Interviewer: The target is small ribosomal subunit protein uS15, from the Terrabacteria group.
Target sequence: MALSKELKAQLVQEFGKNAKDTGSTTVQIAILTKEIDQLNAHLAKNIHDFHSSRSLLIKVGQRRSLINYLKKNDVAAYEEVANKLGFRR
Starting nanobody sequence: QVQLVESGGGLVQAGGSLRLSCAASGRTSSIYLMAWFRQAPGKEREFVAAVNSDGETDYADSVKGRFTISRDNAKNTVFLQMNSLKPEDTAVYYCAALAVDYRGGRITIKDYWGQGTQVTVSS
The structures here are computed models, and every effect on binding is an estimate drawn from them that no experiment has yet tested. The first candidate carries two mutations, p.Asp54Arg in CDR2 and p.Tyr102Arg in CDR3. How does it fare?

Designer: The pair is predicted to be beneficial, so both mutations are carried forward into the parent. Counting residues in sequence along the nanobody chain, the old Asp54 only grazes the target's His48. Arg54 lies against that histidine and hydrogen bonds with it, probably because its longer side chain reaches further. Residue 102 has no lasting target contact before or after. That makes Arg54 the likelier contributor, but the two changes are never separated.

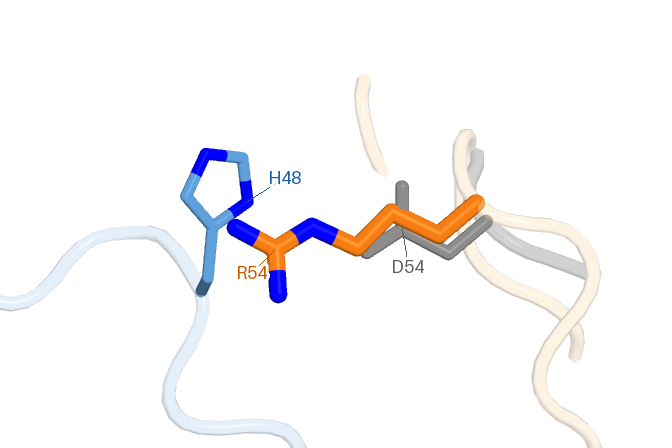
Close-up of p.Asp54Arg beside the target's His48, with the old side chain in gray, the new one in orange and the target in blue. In every panel, a dashed line is a polar contact in that particular model; the description keeps to bonds found in a majority of the models.

Interviewer: Next is p.Ile107Val, in CDR3. What does trimming that side chain do?

Designer: It is predicted to be neutral, and the parent keeps Ile107. The isoleucine rests against the target's Ala44, and the valine does the same. Both are greasy, and alanine is a small partner, so the slightly shorter side chain probably gives up little.

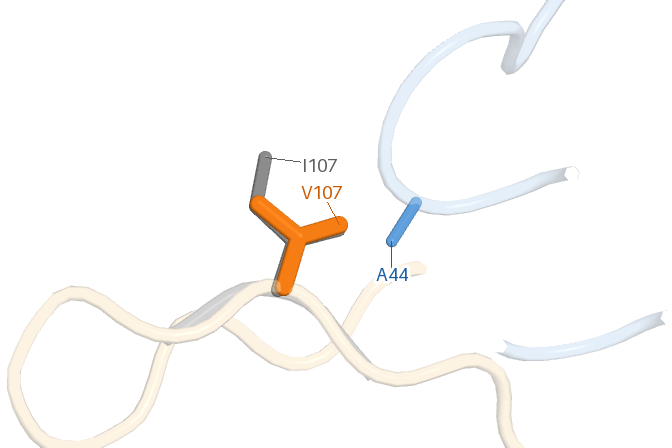
Close-up of p.Ile107Val beside the target's Ala44.

Interviewer: Another CDR3 candidate combines p.Leu98Phe with p.Asp111Ser. What happens to it?

Designer: Computed binding goes down sharply, and the parent is unchanged. In the parent, Leu98 nestles among the target's Ser53, Leu56 and Leu57, while Asp111 touches Val60 and forms a salt bridge with Arg64. For the double mutant, the model cannot place the nanobody on the target with confidence, so there are no new contacts to compare. Serine has no charge to pair with Arg64, which may contribute, but the blame cannot be divided between the two mutations.

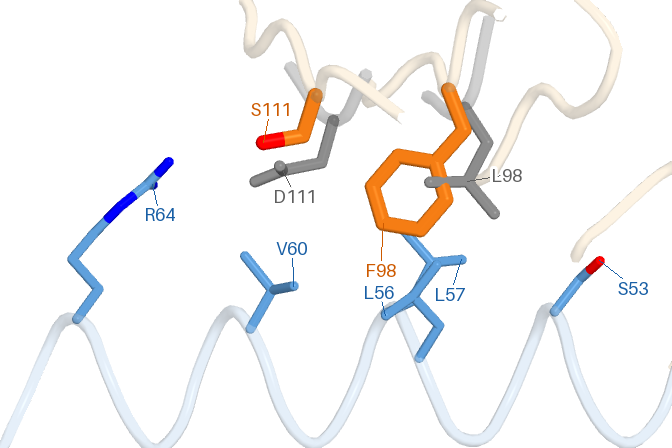
Close-up of p.Leu98Phe and p.Asp111Ser with the target's Ser53, Leu56, Leu57, Val60 and Arg64.

Interviewer: In CDR2, p.Val51Leu makes a greasy side chain slightly larger. Does that matter?

Designer: Apparently not: the mutation is predicted to be tolerated without any gain, so Val51 stays. Valine has only a marginal contact with the target's Phe50, and leucine's is just as marginal. Position 51 seems to sit at the fringe of the interface.

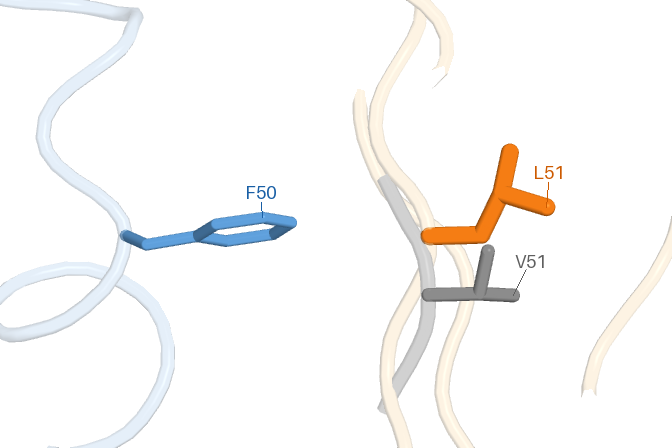
Close-up of p.Val51Leu beside the target's Phe50.

Interviewer: What about p.Lys110Ser, which removes a positive charge from CDR3?

Designer: No real change in binding is predicted, and Lys110 remains in the parent. Neither side chain keeps a steady contact with the target. In CDR1 there is a small exchange: the nanobody's Tyr32 loses its hydrogen bond to the target's Ser53, while Leu33 now touches that serine. The model gives no sign that this exchange matters.

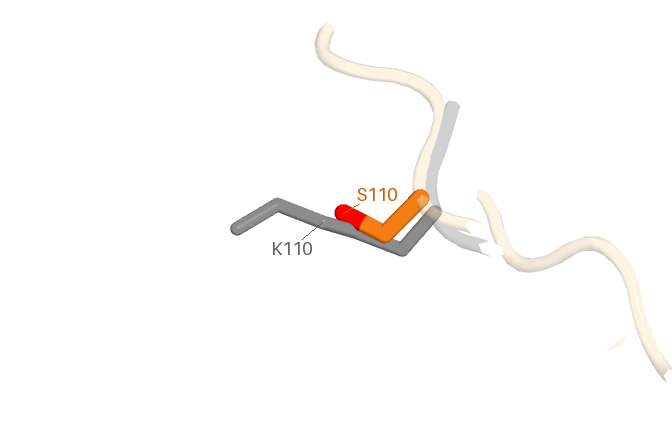
Close-up of p.Lys110Ser, with no target residue near enough to be drawn.

Interviewer: Then consider Tyr32 itself, in CDR1. What does p.Tyr32His do?

Designer: It is predicted to be neutral, so the parent keeps its tyrosine. Tyr32 covers the target's Ile47 and hydrogen bonds with Ser53. His32 still covers Ile47 but loses the hydrogen bond, while neighboring Leu33 picks up contact with Ser53. That new contact may offset the loss.

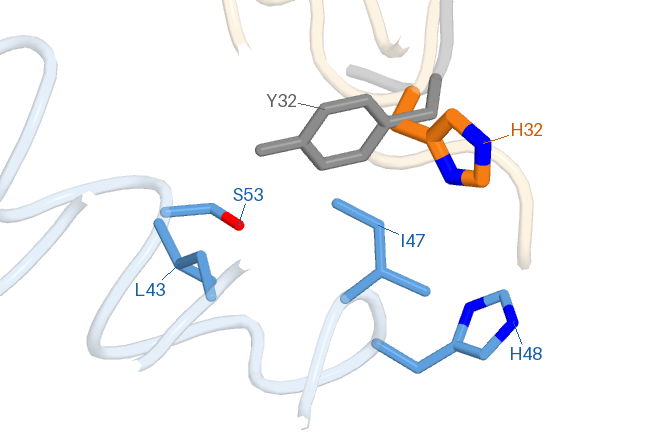
Close-up of p.Tyr32His with the target's Leu43, Ile47, His48 and Ser53.

Interviewer: And p.Tyr32Ile, at the same position?

Designer: This one is predicted to improve binding, and Ile32 joins the parent. The contacts change just as they do with histidine: Ile47 stays covered, the hydrogen bond to Ser53 disappears, and Leu33 reaches that serine. The difference may lie in polarity, since isoleucine is a greasy match for the target's Ile47 and histidine is not.

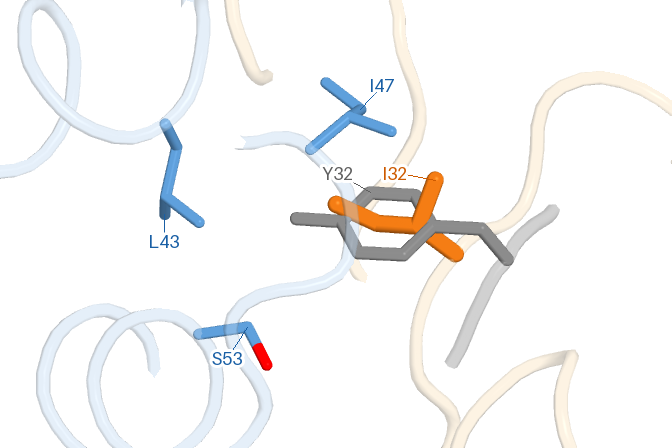
Close-up of p.Tyr32Ile with the target's Leu43, Ile47 and Ser53.

Interviewer: The next candidate pairs p.Ala50Thr in CDR2 with p.Thr108Leu in CDR3. What is the result?

Designer: Computed binding stays about level, and neither mutation is kept. Thr50 holds the parent's contact with the target's Phe50 and adds one with Arg54. Leu108 loses the slight touch that Thr108 has on Asn40. Nearby, Ile109 gives up its packing and its backbone hydrogen bond to Asn40, and Phe47 moves off Arg54. Gains and losses may simply cancel, though the pair hides what each mutation does alone.

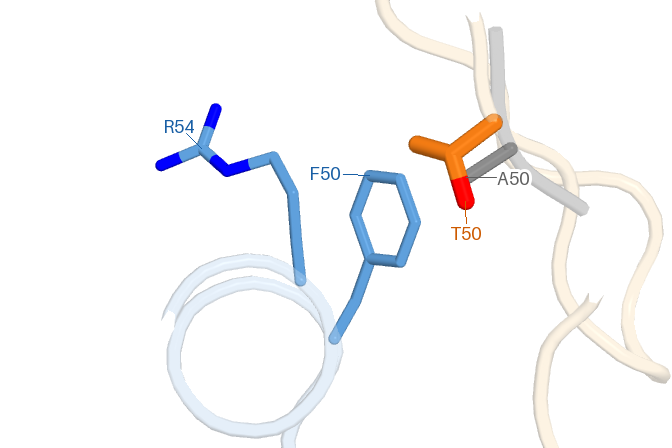
Close-up of p.Ala50Thr with the target's Phe50 and Arg54.

Interviewer: Back at position 98, p.Leu98Glu puts a charge where a leucine was. How does the model respond?

Designer: The mutation is predicted to be damaging, and Leu98 stays. On paper, Glu98 looks well connected: it hydrogen bonds with the target's Ser53 and with the backbone of Leu57, and it still lies against Leu56 and Leu57. The likely problem is that a charged group is poorly suited to greasy leucines, and the new hydrogen bonds do not seem to repay that cost.

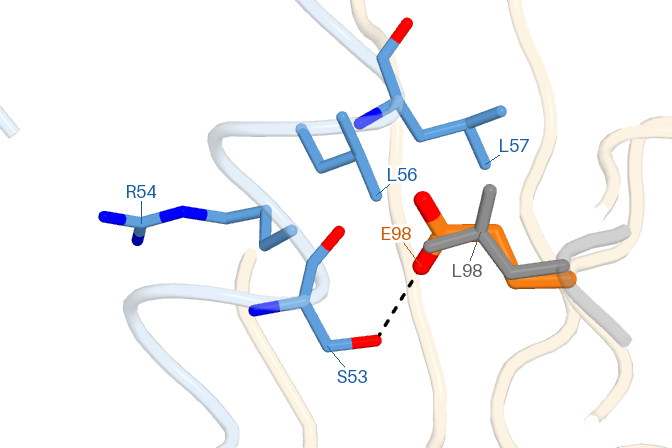
Close-up of p.Leu98Glu with the target's Ser53, Arg54, Leu56 and Leu57.

Interviewer: Elsewhere in CDR3, does p.Val100Ile make a difference?

Designer: Hardly any: it is predicted to be neutral, and Val100 is retained. Valine and isoleucine both rest on the target's Ile47. One greasy side chain replaces another, and the extra bulk brings no new contact.

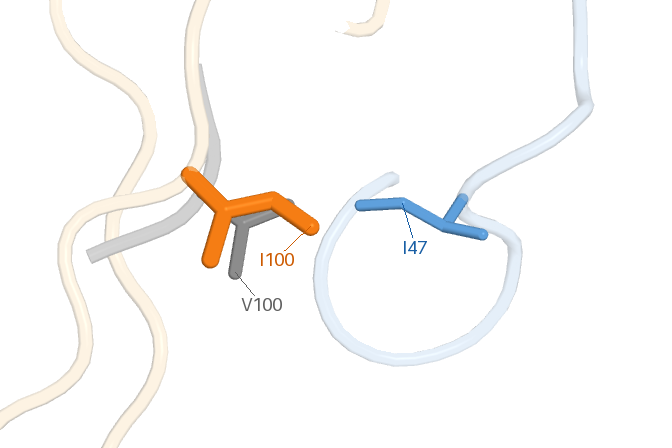
Close-up of p.Val100Ile beside the target's Ile47.

Interviewer: In CDR2, p.Glu56Phe swaps a negative charge for an aromatic ring. What follows?

Designer: Little follows, as the mutation is predicted to be tolerated but not helpful. The parent keeps Glu56. Both side chains lie against the target's Phe50. An aromatic pair might be expected to do better, but the model shows no such benefit, and the contacts do not say why.

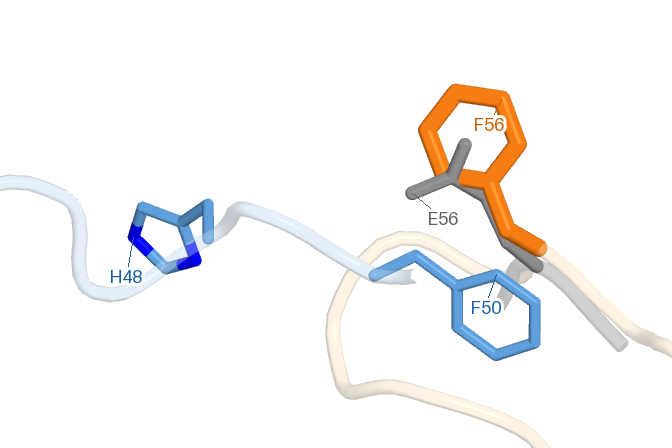
Close-up of p.Glu56Phe with the target's His48 and Phe50.

Interviewer: Now two CDR1 mutations together, p.Ile32Val and p.Leu33Val. What do smaller side chains do here?

Designer: Together they are predicted to impair binding, so Ile32 and Leu33 stay. Val32 has only a faint hold on the target's Ile47. Val33 keeps Leu57 but loses Phe50 and Ser53. Contacts also vanish in CDR3: Ala96 leaves Leu57, Ile109 loses its backbone hydrogen bond to Asn40, and Asp111 loses its salt bridge with Arg64. Valine is probably too small to fill the space, but which position matters more is unresolved.

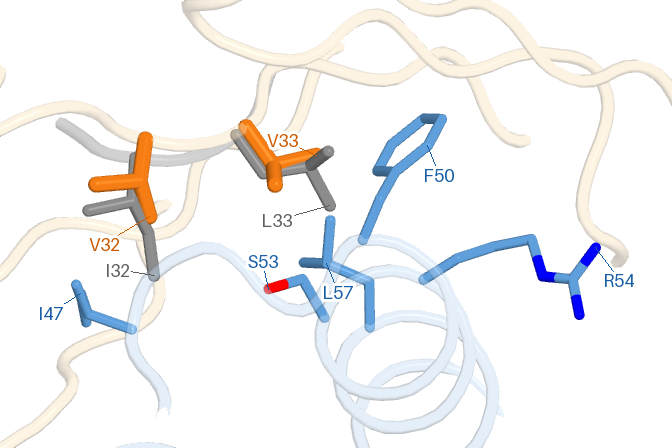
Close-up of p.Ile32Val and p.Leu33Val with the target's Ile47, Phe50, Ser53, Arg54 and Leu57.

Interviewer: Another pair, p.Asp58Glu in CDR2 and p.Asp111Glu in CDR3, keeps both negative charges but lengthens the side chains. Is that harmless?

Designer: No, the pair is predicted to be deleterious, and both aspartates remain. Glu58 reproduces the old contacts, touching the target's Phe50 and Arg54 and keeping the salt bridge with Arg54. Glu111 still touches Val60 but loses the salt bridge with Arg64. That loss is a plausible cause, though without the single mutants it is not proven.

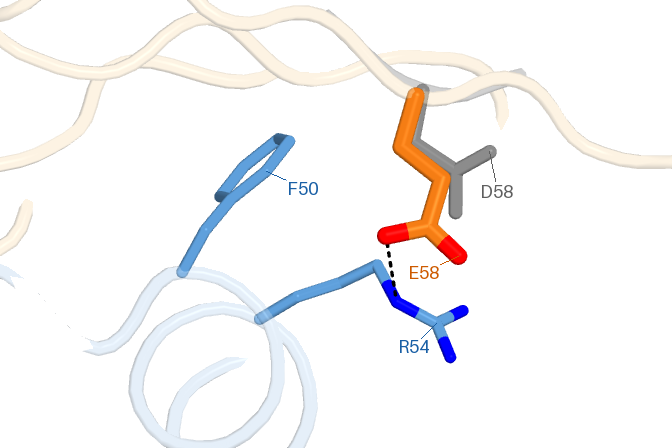
Close-up of p.Asp58Glu with the target's Phe50 and Arg54.

Interviewer: Next to the accepted Arg54 in CDR2, what does p.Ser53Arg add?

Designer: Nothing measurable in the model: it is predicted to be neutral, and the nanobody keeps Ser53. The serine only brushes the target's His48, and the new arginine makes no steady contact at all. With so little contact either way, a flat result is unsurprising.

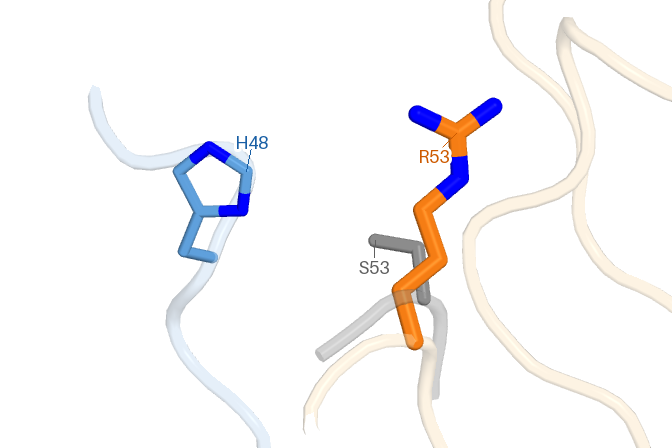
Close-up of p.Ser53Arg near the target's His48.

Interviewer: Returning to CDR1, what does p.Leu33Phe do?

Designer: Computed binding goes up, and Phe33 enters the parent. Leu33 touches the target's Phe50, Ser53 and Leu57; Phe33 holds all three and adds Arg54. Two contacts drop out elsewhere, Asp58 packing against Arg54 and Trp113 against Gly61. The larger aromatic side chain probably covers more of the surface, enough to outweigh those losses.

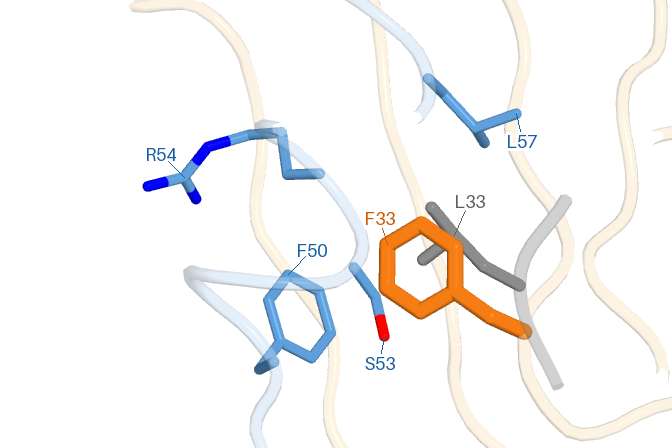
Close-up of p.Leu33Phe with the target's Phe50, Ser53, Arg54 and Leu57.

Interviewer: What happens with p.Asn52Arg, in CDR2?

Designer: It is predicted to be strongly deleterious, so Asn52 stays. Yet Arg52 gains contacts: its side chain hydrogen bonds with the backbone of the target's Ile47 and His48 and with the His48 side chain, and it lies against His48 and Phe50. Meanwhile the nanobody's Arg54 loses its place on His48. That displacement may hurt, but the contacts do not fully explain so large a drop.

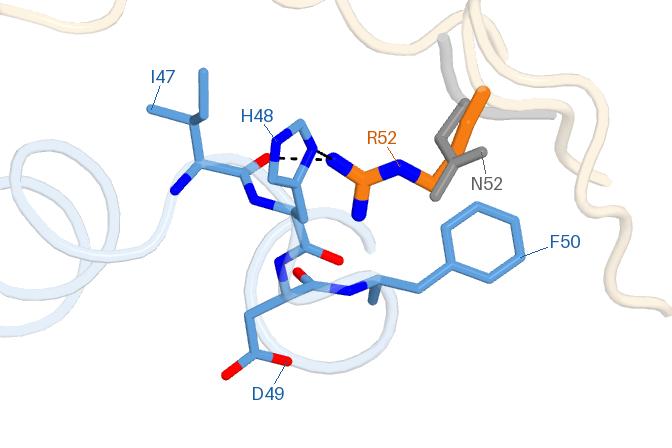
Close-up of p.Asn52Arg with the target's Ile47, His48, Asp49 and Phe50.

Interviewer: Does p.Asn52Lys, also positively charged, behave differently?

Designer: It does not; a large loss of binding is predicted again, and the parent is unchanged. Lys52 stays on the target's Phe50 and its side chain hydrogen bonds with the backbone of His48, while Ile109 loses its backbone hydrogen bond to Asn40. Arginine and lysine are both long and charged, so this position may disfavor such side chains, though the contacts alone do not show why.

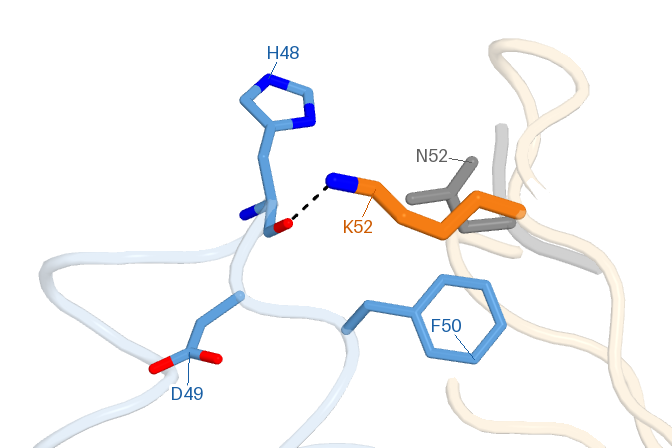
Close-up of p.Asn52Lys with the target's His48, Asp49 and Phe50.

Interviewer: One candidate joins p.Asn52Gln in CDR2 with p.Leu98Trp in CDR3. How does it do?

Designer: The combination is predicted to be highly damaging, and neither mutation is kept. Gln52 stays on the target's Phe50 and gains a hydrogen bond to Ser53. Trp98 holds Leu56 and Leu57 and adds Val60, but loses Ser53. The whole nanobody shifts: Phe33 leaves Phe50 and Arg54, and Phe37 trades Ile58 for Gly61. Framework residues Glu44 and Arg45 move onto Ser65 and Arg64. Tryptophan's bulk may force the shift, but the pair cannot settle that.

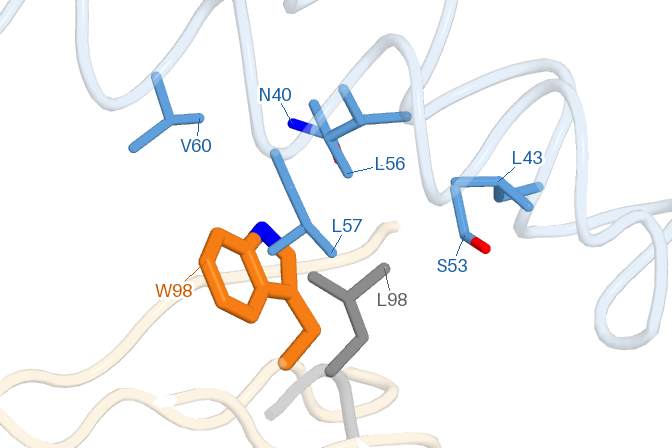
Close-up of p.Leu98Trp with the target's Asn40, Leu43, Ser53, Leu56, Leu57 and Val60.

Interviewer: Which design is the overall best, and what does it carry?

Designer: It is the parent that gained p.Leu33Phe. Relative to the start it carries p.Asp54Arg, p.Tyr102Arg, p.Tyr32Ile and p.Leu33Phe. Its predicted binding is far better than the starting design's, and the model places it on the target with confidence.
Final nanobody sequence: QVQLVESGGGLVQAGGSLRLSCAASGRTSSIIFMAWFRQAPGKEREFVAAVNSRGETDYADSVKGRFTISRDNAKNTVFLQMNSLKPEDTAVYYCAALAVDRRGGRITIKDYWGQGTQVTVSS

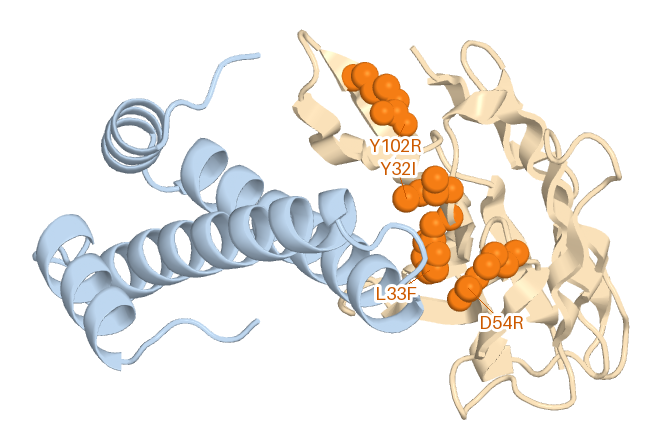
The whole final complex, with the target in pale blue, the nanobody in pale orange and the side chains that differ from the start as orange spheres.

Interviewer: So what does this target want from a binder?

Designer: The predictions favor a greasy center with a few well-placed polar and charged contacts around it. In CDR1, position 32 suits isoleucine against the target's Ile47, and position 33 suits phenylalanine across Phe50, Ser53, Arg54 and Leu57. Shrinking both to valine is unfavorable, at least as a pair.

In CDR3, leucine is the best choice tried at position 98, facing Ser53, Leu56 and Leu57. Glutamate is worse on its own; phenylalanine and tryptophan appear only in failing pairs, so their own effects remain uncertain.

In CDR2, Asn52 is best left alone. Arginine and lysine are each strongly unfavorable there, even with added hydrogen bonds, and glutamine is tested only alongside Trp98. Arginine at position 54 looks useful against His48, with the caveat that it arrives together with Arg102.

Aspartates at 58 and 111 are the safer choice near the target's Arg54 and Arg64. The support is indirect, because they are changed only in pairs, and the final model keeps the salt bridge to Arg54 but not the one to Arg64.

Positions 51, 53, 56, 100, 107 and 110 tolerate the single changes tried, so they offer freedom but no predicted gain so far. The broader lesson is that counting contacts is not enough: a new hydrogen bond is a poor trade, in these predictions, if it puts a charge among leucines or disturbs neighbors that already fit.